The target was large ribosomal subunit protein eL30 from Nitrososphaerota.

Target sequence: MNIRKELEVISRTGKVTLGFRQSYLSLLNGKSKLVLLAKNCPSNIEKRIYMASKMVGVPIIKTELSSNEIGYILGKPFRVSTLTVLDPGSSNILEEVAPEVE

Starting minibinder: SKATEEAIELIEKVINDPSTTFEELEQVLSLILMYKNGVKPPPEFSPPSLDEAIKGTSIPADAVEKSLVDDDDKEKAKAALEKVVEALKNQ

In silico complex, binder last:
Amino acid sequence: MNIRKELEVISRTGKVTLGFRQSYLSLLNGKSKLVLLAKNCPSNIEKRIYMASKMVGVPIIKTELSSNEIGYILGKPFRVSTLTVLDPGSSNILEEVAPEVE
Amino acid sequence: SKATEEAIELIEKVINDPSTTFEELEQVLSLILMYKNGVKPPPEFSPPSLDEAIKGTSIPADAVEKSLVDDDDKEKAKAALEKVVEALKNQ
């Protein structure tokens, strides 16, 4: 699955929240469906996001994208180390989380 | 109520233990916020008395949120939990 392509679709058709504070609170508010991390996400942020994601039961993907690349894909003038998907829109991003075999 | 008394005991045990880490305080604060928002944690994190107590209480959500996201401040985290205990005692 091409994460870059799916992020481009989400940016047009879906909803995301950016950064540690909003991602963390979105998880604890039950609004998050998936968390994506930049490959260069700082380890202290990564640790805390993993803890919250585990407590909520929301999957997390550590991408191969840098924080600069994620910012660029989303059309932002800043780096994005943590991003939370609130609405996947027309993307297939939620299929990246390996569903259990039925 | 019994759930309220058990929740207070759990929180005070964490606050009053001098060996408690910020990470342990963070986990309790996160559970409180999740229960406030109707988010159910997995069973290994889910003390049922805390869920029941939080549902019936108007907790200080702003203080809890700030203690989680502003910095790794153990004293601020304890202060937020103390406010939760006070709210539980006054319901």

Every structure and every effect on binding described here was computed, not measured.

Status of the first step, binder changes Leu33Tyr/Met34Ala: predicted affinity fell far below that of the starting design, which remained the parent. In binder helix 2, Leu33 had rested on target Leu28, and Met34 on target Leu28, Met55 and Val56. The variant could not be placed reliably. Alanine may have left this hydrophobic patch uncovered, though tyrosine could also have been responsible.

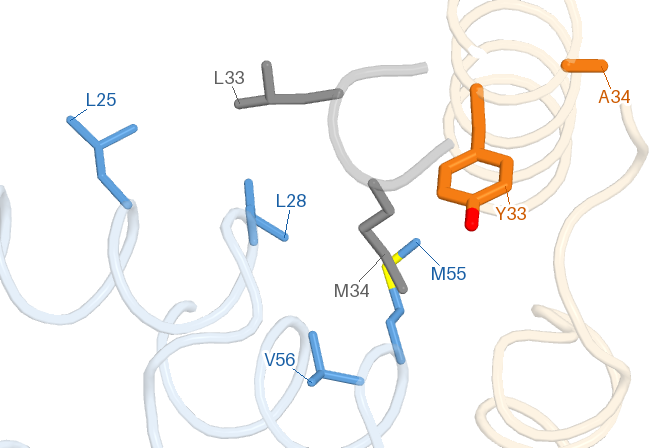
Leu33Tyr/Met34Ala overlaid on the parent's pose near target Leu25, Leu28, Met55 and Val56, with old side chains gray, new ones orange and target residues blue. Throughout, dashed lines are the polar contacts of just the one model drawn; the text follows the consensus of the predictions, so the two can differ.

The Val39Ile/Ala63Val/Val69Gly variant seemed, as modelled, to bind more strongly than the parent, and replaced it. Ile39 settled against target Asn29, which valine had only grazed, while position 63 stayed off the interface. Gly69 gave up valine's contacts with target Arg21, Tyr24 and Leu25, but its neighbours Leu68 and Asp70 gained backbone hydrogen bonds to target Arg21 and Arg48, respectively. Glycine's flexibility may have let the loop rearrange.

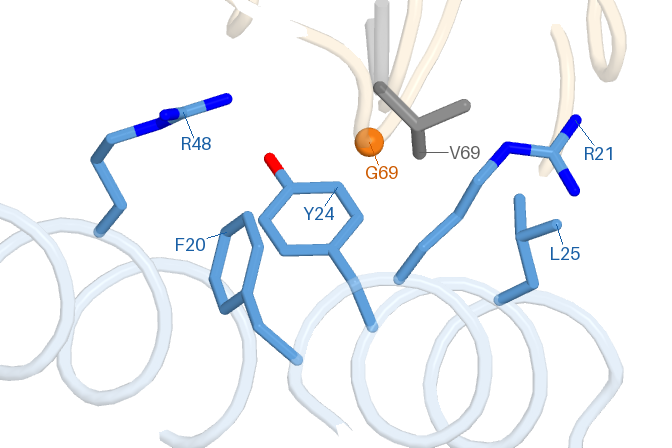
Val69Gly with target Phe20, Arg21, Tyr24, Leu25 and Arg48.

Given Ser30Asp/Met34Leu, the variant was expected to fall short of the parent in binding. Asp30 kept serine's hydrogen bond to target Tyr24 and added packing against Tyr24 and Met55, while Leu34 touched the same residues as methionine had. Lost contacts therefore did not explain the result. One possible cost was placing a carboxylate against a largely nonpolar surface.

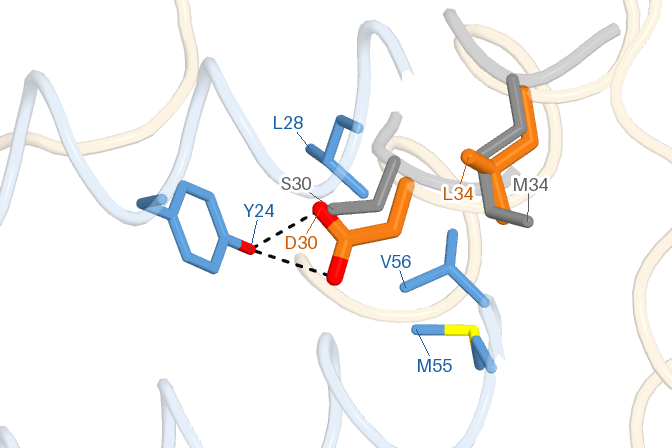
Ser30Asp/Met34Leu with target Tyr24, Leu28, Met55 and Val56.

Variant Pro42Val/Ser49Ala gave a predicted affinity gain and became the parent. In a binder loop, Val42 kept proline's packing against target Met55 and added a backbone-to-backbone hydrogen bond with it. Unlike proline, valine has an amide hydrogen to donate, which plausibly helped. Position 49, in helix 3, had no lasting target contact either way, although alanine might have steadied that helix.

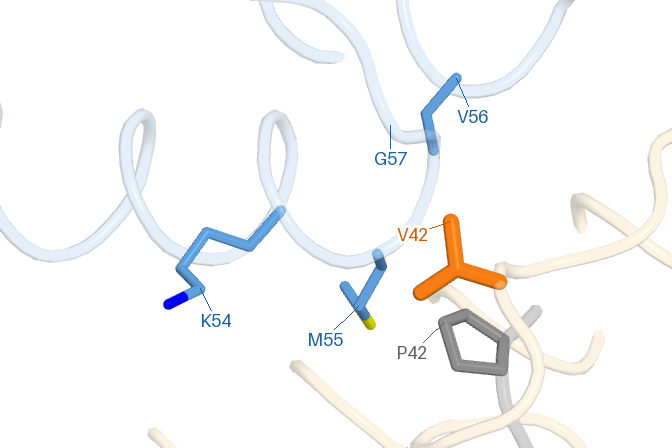
Pro42Val with target Lys54, Met55, Val56 and Gly57.

Note on Asn37Ser/Phe45Ile: predicted binding went down sharply. Ser37, in helix 2, still hydrogen-bonded to target Asn29 but lost asparagine's bond to the backbone of target Leu28. The loop residue Phe45 had spanned target Met51, Lys54 and Met55, whereas isoleucine reached only Met55. Both smaller side chains apparently lacked reach, and their costs could not be separated.

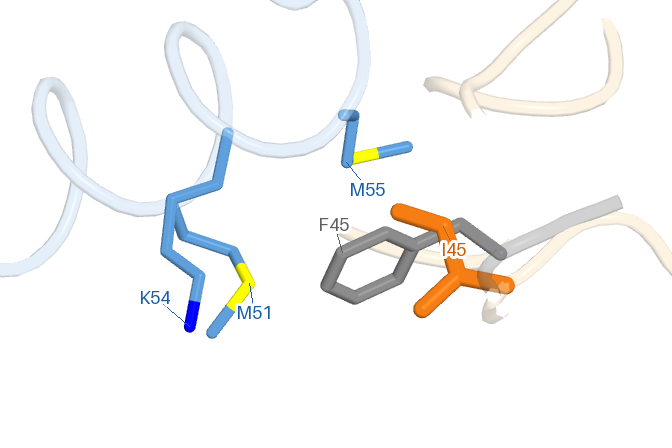
Phe45Ile with target Met51, Lys54 and Met55.

Status of Phe45Gln/Gly69Asp/Asp70Glu: computed affinity was greatly diminished versus the parent. None of the new loop residues held a steady contact with the target. The aromatic packing on target Met51, Lys54 and Met55 disappeared, as did the backbone hydrogen bond from position 70 to target Arg48. Polar glutamine was probably a poor partner for the methionines, and replacing glycine may have restricted its loop.

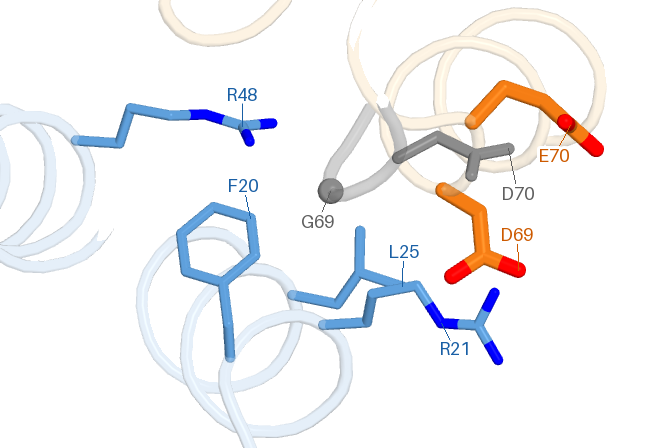
Gly69Asp/Asp70Glu with target Phe20, Arg21, Leu25 and Arg48.

The Met34Ser/Leu68Phe variant appeared in the prediction to bind far less strongly than the parent. Phe68 kept the backbone hydrogen bond to target Arg21 and added packing on target Tyr24, Leu25 and Leu28. Ser34, however, hardly reached target Leu28, Met55 and Val56. Losing methionine's long nonpolar side chain likely outweighed the new contacts, consistent with the first step, though neither step isolated position 34.

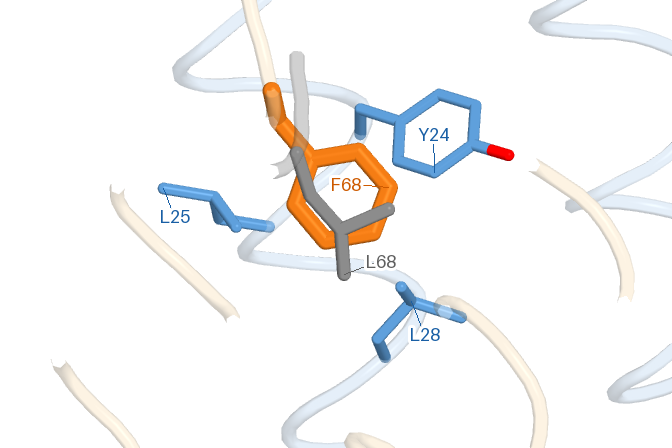
Leu68Phe with target Tyr24, Leu25 and Leu28.

Given Glu23Tyr/Leu33Trp, the variant was expected to surpass the parent in binding, and both helix 2 changes were carried forward. Glu23 had no stable contact in the parent, while Tyr23 lay against target Lys47 and Arg48, whose long side chains suit an aromatic ring. Trp33 kept the packing on target Leu28 and hydrogen-bonded to target Asn29, a double role open to an indole but not to leucine. Binder Leu68 also gained packing on target Tyr24, Leu25 and Leu28, although binder Asn37 lost its hydrogen bonds and Met34 left target Met55.

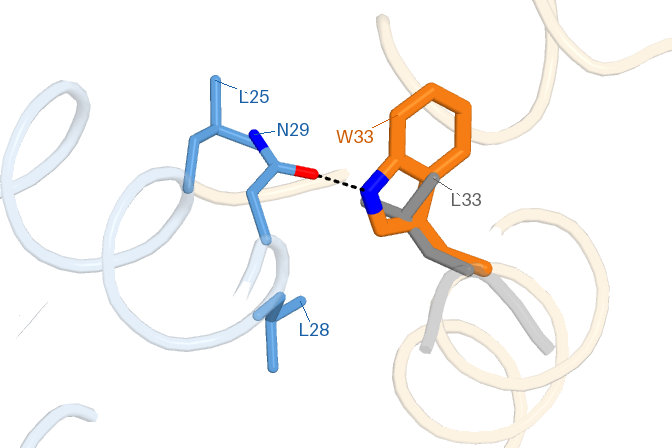
Leu33Trp with target Leu25, Leu28 and Asn29.

Variant Leu31Thr/Pro41Met gave a large predicted affinity loss. Leu31, in helix 2, had pressed against target Met55, which the shorter threonine only brushed. Met41 gained packing on that same residue from the loop. The new contact may have been a poor substitute for leucine's, or the loop may have needed proline's rigidity.

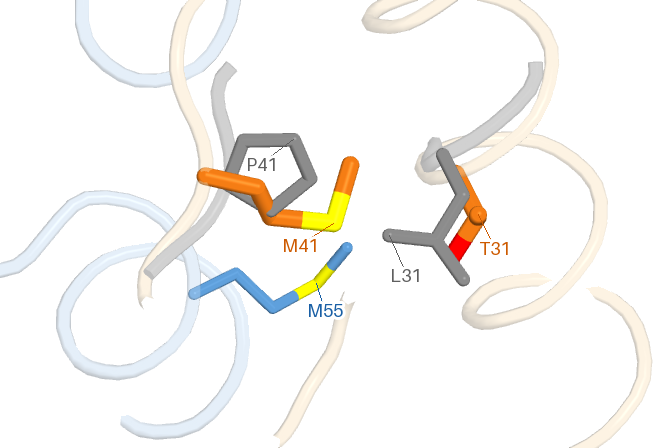
Leu31Thr/Pro41Met with target Met55.

Note on Tyr23Ile/Ile39Val/Asp70Glu: predicted binding stayed about level, and the parent was kept. Ile23 held on to target Arg48 but not Lys47, and Val39 touched target Asn29 and Gly30. Glu70 retained the backbone hydrogen bond to target Arg48 and added a salt bridge with target Arg21. These gains and losses may have cancelled, or each may have mattered little.

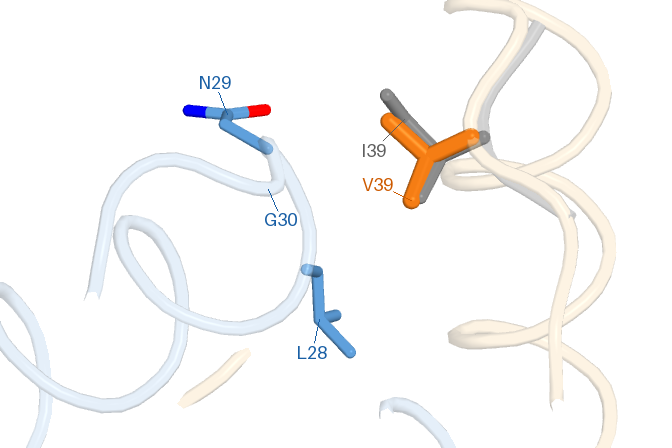
Ile39Val with target Leu28, Asn29 and Gly30.

Status of Val42Phe/Asp71Glu: modelled affinity diminished versus the parent. Phe42 preserved the backbone hydrogen bond with target Met55, but its packing moved from that residue to target Val56 and Gly57. Loop position 71 only skimmed target Arg48 before and after. The ring was perhaps too bulky to sit where valine had.

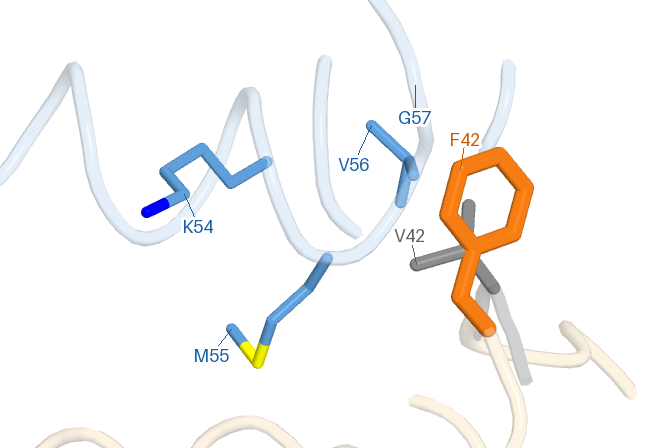
Val42Phe with target Lys54, Met55, Val56 and Gly57.

The Phe22Asp/Leu31Asp/Asp70Leu variant seemed, as computed, to bind much less strongly than the parent, and no dependable binding arrangement emerged. Phe22 had leaned on target Arg48 and Leu31 on target Met55, while Asp70 had made a backbone hydrogen bond to that arginine. Charging the hydrophobic positions of helix 2 probably disrupted packing or the fold, and removing an acid near the target's arginines may have added to the cost.

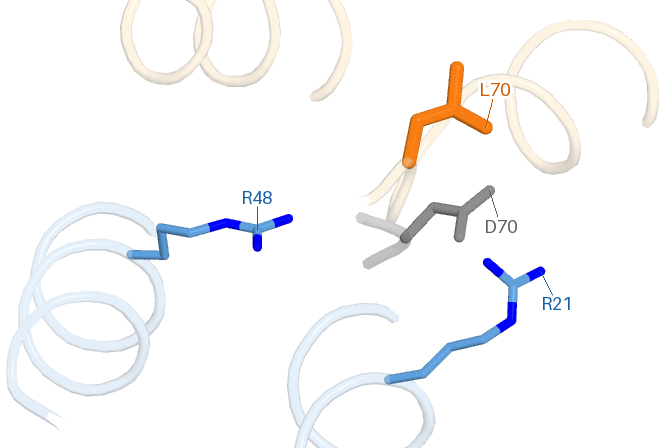
Asp70Leu overlaid on the parent's pose near target Arg21 and Arg48.

Given Ile39Ala/Val42Asp, the variant was expected to bind less well than the parent. Ala39 no longer reached target Asn29. Asp42 kept the backbone hydrogen bond with target Met55 but, like Phe42 earlier, stopped packing against it. This suggested that the bond alone was not enough, and that this loop also benefited from well-fitted nonpolar side chains.

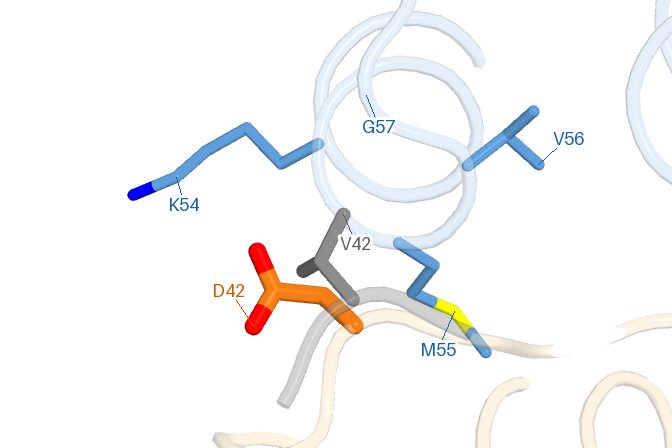
Val42Asp with target Lys54, Met55, Val56 and Gly57.

Variant Ser30Gln/Asp71Ile gave a steep predicted affinity loss. Gln30 maintained the hydrogen bond to target Tyr24 and lay against target Tyr24, Leu28 and Met55. Ile71 took over the backbone bond to target Arg48 from Asp70, while binder Leu68 lost its hold on target Arg21 and Leu25. As with Asp30, extra contact came with a poorer result, perhaps through crowding, though the altered loop was an equally plausible cause.

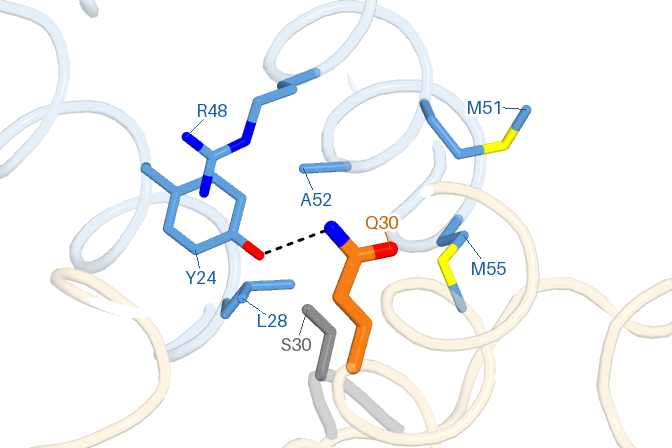
Ser30Gln with target Tyr24, Leu28, Arg48, Met51, Ala52 and Met55.

Note on Ser30Leu/Pro41Ile: predicted binding dropped far below the parent's, and the complex was too uncertain for contacts to be read. Leucine's side chain could not supply serine's hydrogen bond to target Tyr24 and may have been too large beside target Leu28. Pro41 had scarcely touched target Met55, so any cost there more likely involved loop shape.

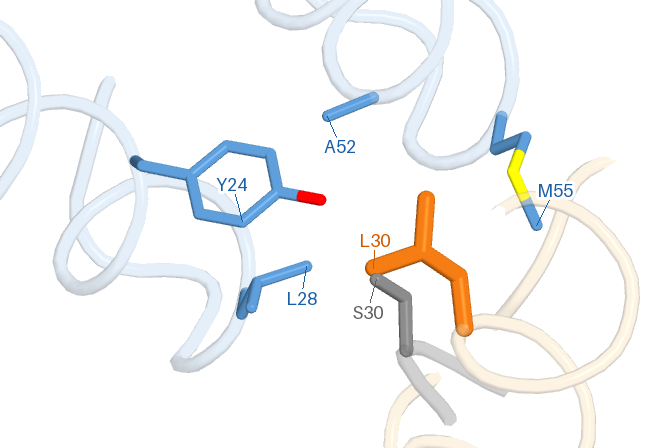
Ser30Leu overlaid on the parent's pose near target Tyr24, Leu28, Ala52 and Met55.

Status of Gln27His/Lys66Tyr: predicted affinity was much diminished versus the parent. His27, in helix 2, met target Met55 as glutamine had, and position 66, in helix 4, remained at the fringe of target Arg21. These contacts did not explain the drop. A subtle shift was possible, since binder Trp33 lost its hydrogen bond to target Asn29, and binder Phe45 and Leu68 came away from target Met51 and Leu28, respectively.

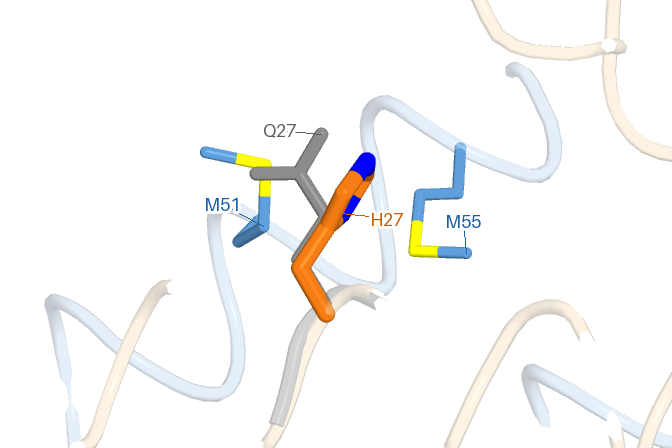
Gln27His with target Met51 and Met55.

The best design carried Glu23Tyr/Leu33Trp/Val39Ile/Pro42Val/Ser49Ala/Ala63Val/Val69Gly. It was predicted to bind far better than the starting design, with a confidently modelled interface.

Final sequence: SKATEEAIELIEKVINDPSTTFYELEQVLSLIWMYKNGIKPVPEFSPPALDEAIKGTSIPADVVEKSLGDDDDKEKAKAALEKVVEALKNQ

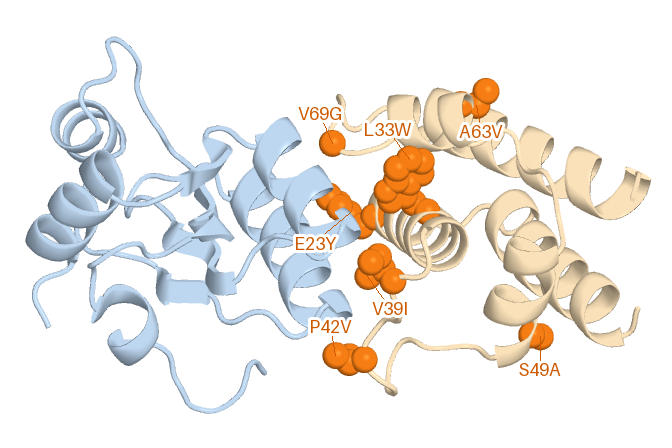
The final complex, with the target pale blue, the binder pale orange and side chains that differ from the start as orange spheres.

Overall, the predictions favored nonpolar cover for target Leu28, Met51, Met55 and Val56. The binder supplied it through Leu31, Trp33, a long Met34, an aromatic Phe45 and a compact Val42 that both packed against and hydrogen-bonded to target Met55. Within this patch, they favored a small serine at binder position 30, bonded to target Tyr24, with Gln27 retained nearby. Binder Trp33 and Ile39 engaged target Asn29.

Around the target's basic residues, they favored binder Phe22 and Tyr23 against Arg48, and a Leu68, Gly69, Asp70 loop making backbone hydrogen bonds to target Arg21 and Arg48, with its leucine covering target Tyr24 and Leu25. Binder Ile23, Val39 and Glu70 were tolerated together.

The predictions disfavored variants with larger residues at binder position 30, small or polar ones at 31 and 34, aromatic or acidic ones at 42, or replacements for Pro41 or Phe45. Because changes always came in groups, these preferences remained inferences, and added contacts alone did not guarantee stronger predicted binding.